Editing a nanobody against a bacterial acetyl/propionyl-CoA carboxylase

A methionine set between two prolines marked the site on the target, the alpha subunit of a bacterial acetyl/propionyl-CoA carboxylase (possibly a single domain of it).

Target: MEKEGNKMIGSVLSPMPGIITEIFVQVGDKVNTEDELMILEAMKMENPIVAPVPGTVLEIKVAVQEHVQSDQVLVVIK

Starting nanobody: EVQLVESGGGVVQPGGSLRLSCVASRIIFRLSWVAWYRQTPGNQRDWLATIFGTGSTYYADSVKGRFTVSRDNAKNTVYLQMNSLRPEDTALYYCRDSFPLYWGQGTLVTVSS

Co-folded model of the target and the binder:
């Protein structure tokens, strides 16, 4: 029960370890599927993290230059 | 909603090969990423490989050179080709996409003589 309480419905996760190098959105932004949210640098290459669903950005849980792990929540879209 | 189902696991001898499949009920390859993980009892799931919507692929050091992730957009399927399998590759294998709500049941790979 508490493990489920740590993840919000609408969480966008990181697939792998890396560094967030850019964030293109802010809380309150409306996004559509495939809109770029941020850049994950992995193994010296930049990979866009895009919105998987349309919605409004509820929360951004990472910062530029933050090291992230696999399964880490990056952004919540409602 | 997107639901990913793993399949293709089985029992193989060391040095053998298997191809796992991750099939979506809806289009998933215009999303940010699909990734493969594995888990042994009592341990956390380990990240293995990621394929991004751009086609870029990344691998954990433990599987680089032996495993290849690929996708077939027409079939809404991501594959994990596993070659030169070792007993330590024995695990439950899972796939996820960029917006997961849950883990699937996984597909079991057993590498034993």
């Amino acid at each position: 029960m508490e493990k489920e309480g740590n993840k919000m419905i609408g969480s966008v996760l990181s697939p792998m370890p890396g560094i967030i190098t850019e964030i293109f959105v802010q809380v309150g932004d409306k996004v559509n599927t495939e809109d770029e949210l941020m850049i994950l640098e992995a193994m010296k290459m930049e990979n866009p993290i895009v919105a998987p669903v349309p919605g409004t950005v509820l929360e951004i849980k990472v910062a530029v230059q933050e090291h992230v792990q696999s399964d880490q929540v990056l952004v919540v879209i409602k | 909603e997107v639901q990913l189902v793993e399949s293709g696991g089985g029992v193989v001898q060391p040095g053998g090969s298997l191809r796992l499949s991750c099939v979506a009920s809806r289009i998933i390859f215009r999303l940010s990423w699909v990734a493969w993980y594995r888990q042994t009892p009592g341990n956390q799931r380990d990240w293995l490989a990621t394929i991004f919507g751009t086609g870029s692929t990344y691998y954990a050091d433990s599987v680089k050179g032996r495993f290849t992730v690929s996708r077939d957009n027409a079939k809404n399927t991501v594959y994990l080709q596993m070659n030169s399998l070792r007993p330590e590759d024995t695990a439950l294998y899972y796939c996820r996409d960029s917006f997961p709500l849950y883990w699937g049941q996984g597909t079991l790979v057993t590498v034993s003589s």

All structures and binding effects here were inferred by computation, and none was measured. Numbering is sequential along each chain, with no antibody scheme. Each variant was built on the working design, the best up to that point, and compared with it.

1. In the S56N+Y58F+P100V variant, the binder's predicted hold on the target was stronger. In CDR2, S56 had only grazed target N47, whereas the longer asparagine hydrogen-bonded to it and lay against target M45. F58 gave up the tyrosine's hydrogen bond to N47 but kept its packing. In CDR3, V100 made no lasting contact, and F99 left target G10 and S11. All three edits were carried forward.

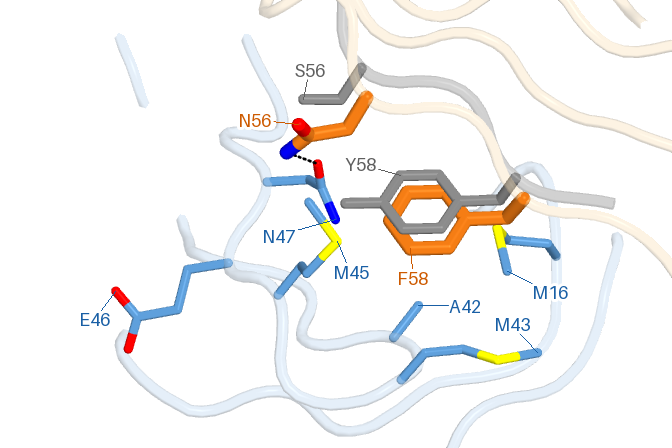
Y58F and S56N, with old side chains gray, new ones orange, and target residues including M16, M45 and N47 blue. Here and below, any dashes link polar atoms that lie close in one sampled model; the text follows the consensus of the predictions, so the two can differ.

2. The modelled interface after S32D+T50N+F52Y was plausibly far less stable. CDR1's S32 had brushed target V50, while CDR2's T50 and F52 had covered target P15 and M16. Added polarity may have suited that nonpolar patch poorly, but no reliable pose emerged to show it.

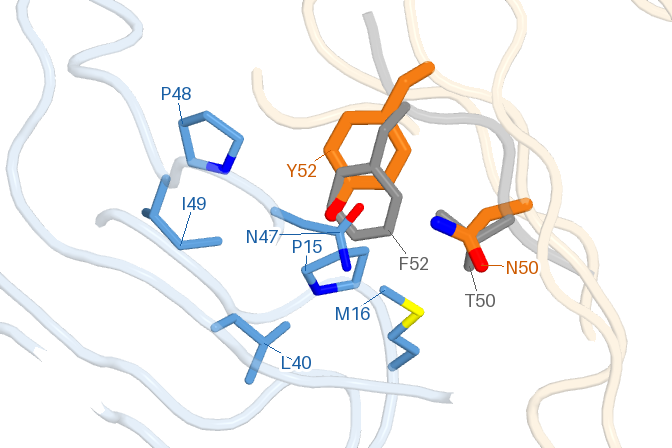
F52Y and T50N beside target P15, M16 and N47.

3. Following F52H, predicted binding was greatly reduced. Phenylalanine had rested on target P15, M16 and N47; histidine kept only N47. Binder Y37 traded its hydrogen bond to the target P15 backbone for one to D71, and binder N56 lost its bond to N47. The smaller, more polar ring probably made a poor cover for proline and methionine.

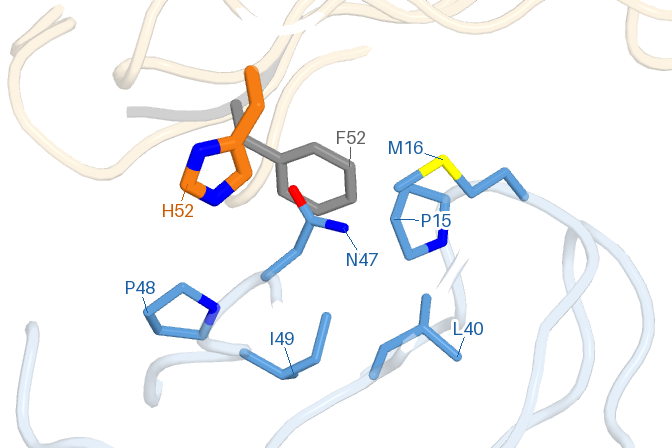
F52H with target P15, M16 and N47.

4. When introduced into this binder, F52L+L101D+Y102W severely impaired predicted binding. L52 still reached target M16 and N47 but missed P15, and binder Y37 and N56 again lost their original hydrogen bonds. In CDR3, D101 stayed peripheral, and W102 lost the tyrosine's contact with target K7. Removing the ring at 52 was a plausible cause, though not an isolated one.

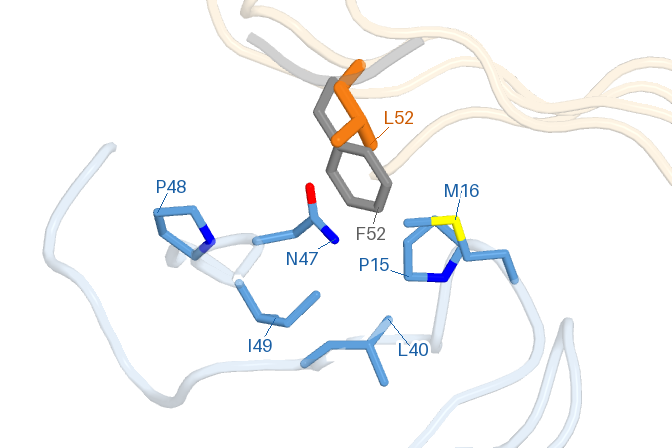
F52L near target P15, M16 and N47.

5. Computed scoring of T50Q+T54I+L101G placed it far below the working design. Q50 kept threonine's partners, I54 settled against target P48, and G101 made only glancing contacts. The binder shifted, gaining salt bridges to target E2 and E4, while its framework residues Y37 and W47 lost their hold on target P15 through P17. The new charge pairs apparently did not compensate.

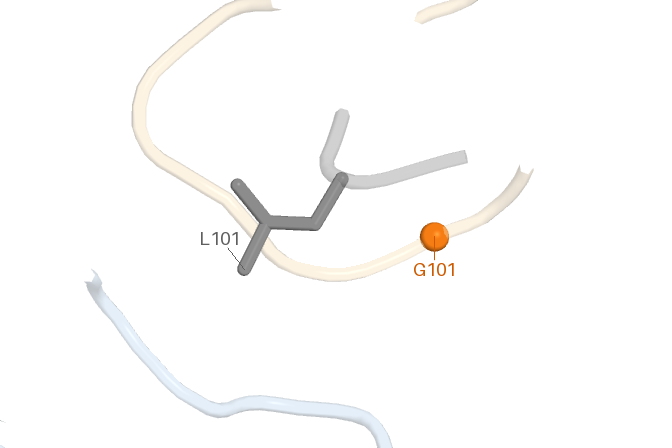
L101G, with the old binder overlaid on the new pose and no target residue near enough to draw.

6. After L31T, the binder was expected to bind about as before. This CDR1 leucine had skimmed target E34 and V50, and threonine skimmed only E34, so there was probably little to lose. The edit was not kept.

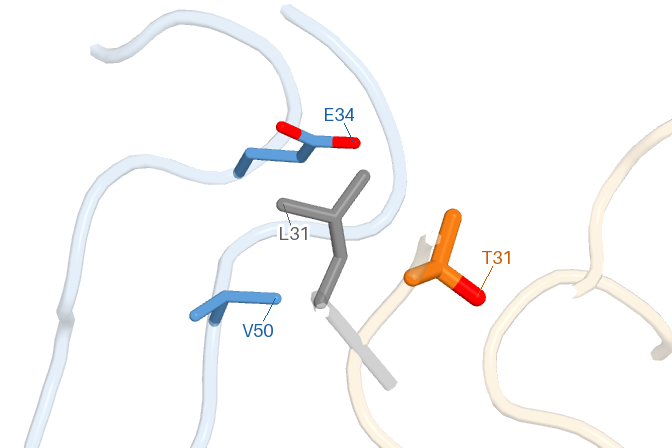
L31T beside target E34 and V50.

7. In the F52W+N56Y+R96Y variant, the predicted hold was much weaker. W52 extended its reach to target L40 and I49. However, Y56 lacked the hydrogen bond to target N47, and CDR3's Y96 lay against target L13 where arginine had formed a salt bridge with D71. Extra aromatic packing seemed a poor exchange for those polar links.

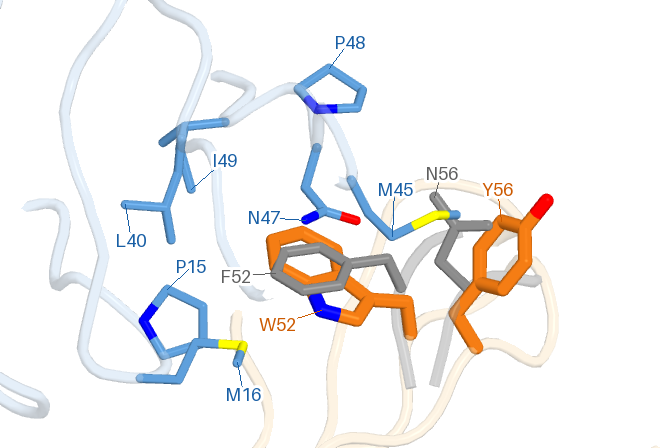
F52W and N56Y among target L40, M45, N47 and I49.

8. The modelled interface after N56I was plausibly far less stable. Isoleucine kept the contact with target M45 but had no amide to hydrogen-bond with N47. As the only edit, it pointed to that bond as asparagine's main contribution.

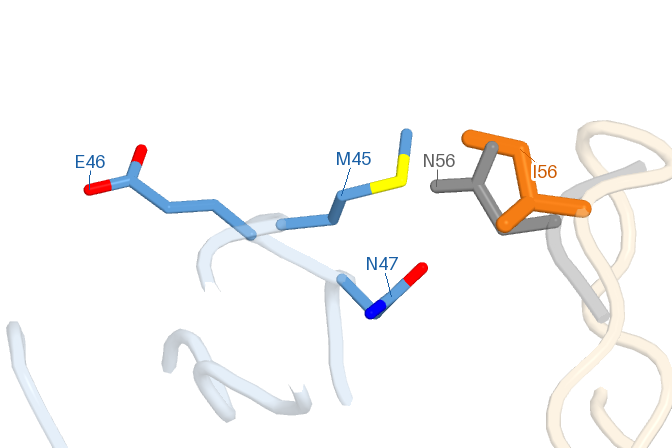
N56I next to target M45, E46 and N47.

9. Following T50D, predicted binding was essentially unaltered. Aspartate loosened threonine's contact with target P15 and M16, while binder T54 gained a hydrogen bond to target N47. The two effects may have cancelled, and the working design kept T50.

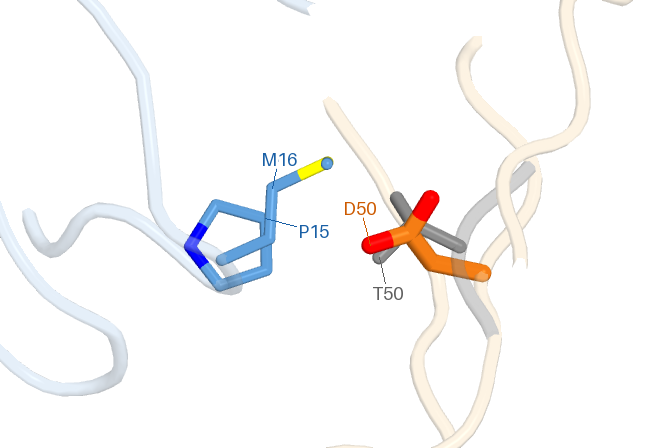
T50D with target P15 and M16.

10. When introduced together, L31I+N56S+S98H impaired predicted binding. I31 closed in on target E34, and CDR3's H98 on target P52. The short S56, however, lost the bond to target N47 and most of the contact with M45, which probably outweighed those gains.

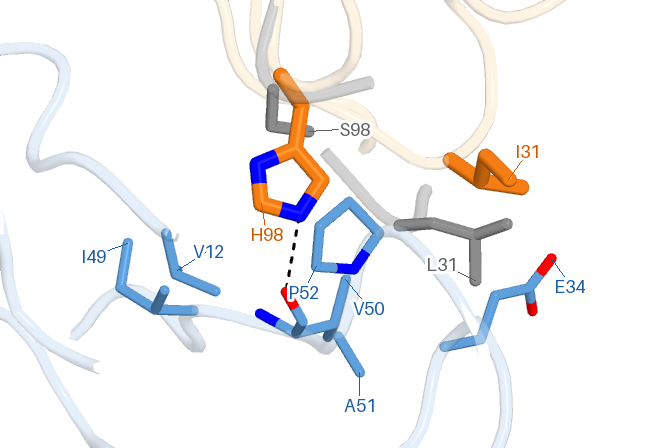
L31I and S98H near target E34, V50 and P52.

11. Computed scoring of L31I alone placed it about level with the working design. Firmer contact with target E34 brought no evident benefit, and the edit was dropped. This suggested that the previous variant had suffered from N56S, S98H or both.

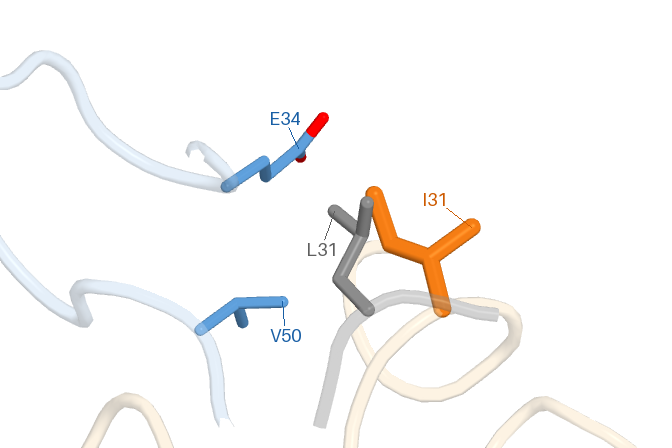
L31I beside target E34 and V50.

12. After L31G+S32F+L101I, the binder was expected to bind more tightly. G31 remained marginal, and F32 found no steady partner. L101 had only brushed target M8 and S11, but I101 sat against target L13, a natural pairing of aliphatic side chains. Although binder F52 lost contact with target M16, all three edits entered the working design.

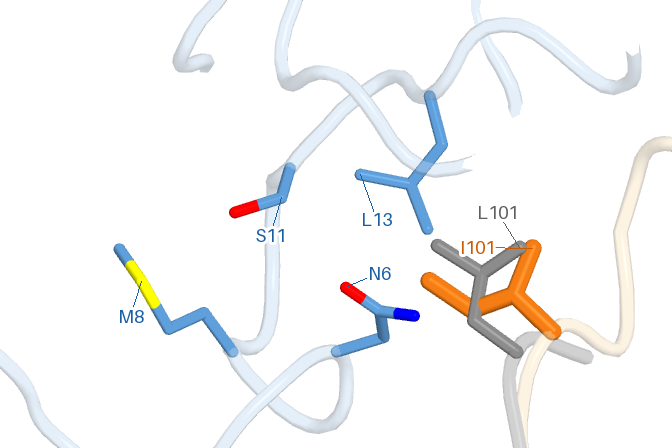
L101I with target M8, S11 and L13.

13. In the I101L variant, the predicted hold was weaker. This reversal isolated a benefit of isoleucine, which was retained. The contacts did not explain it, since leucine kept target L13 and added M8, and binder F52 regained target M16. Isoleucine's branching near the backbone may have suited the loop better.

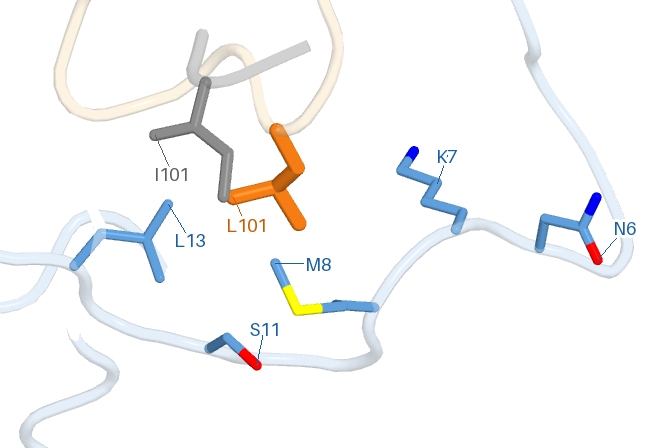
I101L near target M8, S11 and L13.

14. The modelled interface after S98T was plausibly more stable. Serine had grazed target P52, and threonine added only a light touch on V50. Elsewhere, binder F52 regained target M16, T54 hydrogen-bonded to target N47, and Y102 met target M8. The added methyl group may have acted indirectly by settling CDR3. T98 was carried forward.

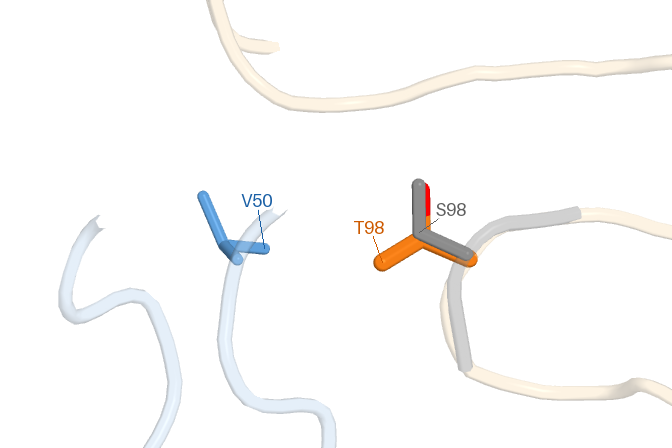
S98T beside target V50.

15. Following T54Q, predicted binding was about the same. Both side chains hydrogen-bonded to target N47, suggesting that either a hydroxyl or a longer amide could serve at this CDR2 position. T54 stayed.

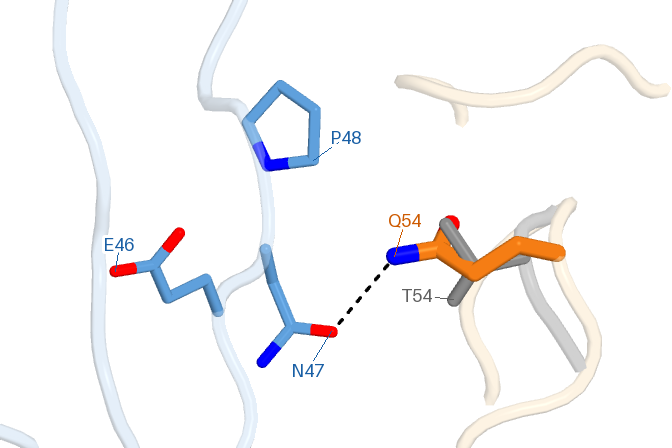
T54Q with target E46, N47 and P48.

16. When introduced into this binder, F29Y+T50Y+F52T sharply impaired predicted binding. CDR1's F29 had lain against target E34 and V50, while T50 and F52 together covered target P15, M16 and N47. Crowding at 50 or loss of the ring at 52 could have been responsible, but the variant could not be placed with confidence.

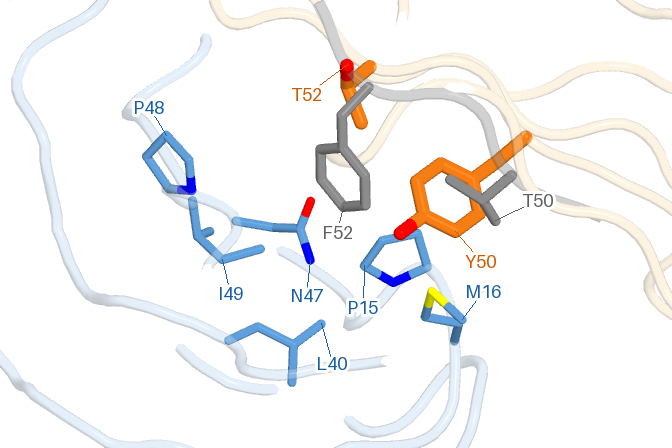
F52T and T50Y near target P15, M16 and N47.

17. Computed scoring of R30F+G31W+F52L placed it far below the working design. The edits removed a CDR1 arginine that had formed a salt bridge with target E36, added bulk beside it, and again took away the ring at 52. Without a dependable pose, their effects could not be separated.

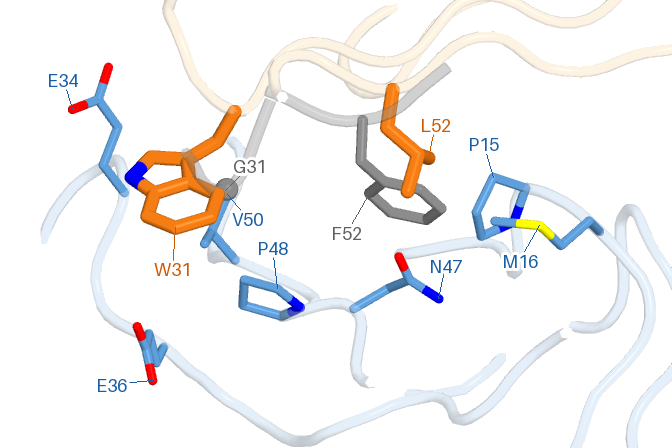
F52L and G31W among target M16, E36, N47 and V50.

The best design overall was variant 14, carrying L31G+S32F+S56N+Y58F+S98T+P100V+L101I. It was predicted to bind far better than the starting nanobody, with a confidently modelled interface.

Final nanobody: EVQLVESGGGVVQPGGSLRLSCVASRIIFRGFWVAWYRQTPGNQRDWLATIFGTGNTFYADSVKGRFTVSRDNAKNTVYLQMNSLRPEDTALYYCRDTFVIYWGQGTLVTVSS

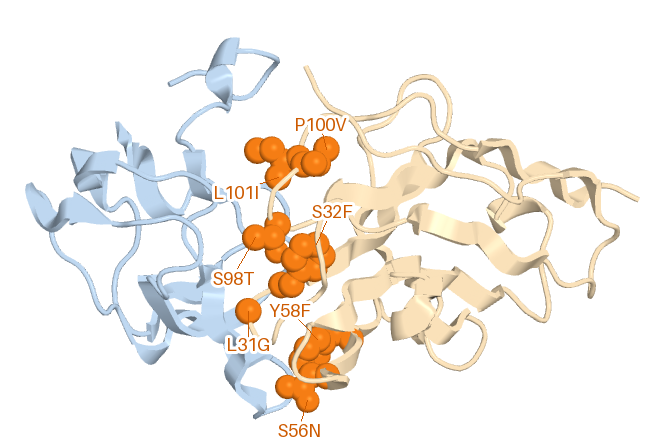
The whole final complex, with the target pale blue, the binder pale orange, and side chains that differ from the start as orange spheres.

The predictions favored a binder that covered the target's P15-M16-P17 loop with aromatic side chains and offered hydrogen bonds to target N47. Binder W33, W47, F52 and F58 supplied the cover, and Y37 bonded to the loop's backbone. Single edits supported phenylalanine at 52, asparagine at 56, and the beta-branched threonine at 98 and isoleucine at 101. Binder R30 and R96 paired with target E36 and D71, though neither was tested alone. Position 31 tolerated several small or aliphatic residues, 50 accepted aspartate, and 54 accepted glutamine. The predictions argued against replacing F52 or N56, since every variant that did so fared worse, and against gaining contacts elsewhere at the expense of the hold on target P15 and N47.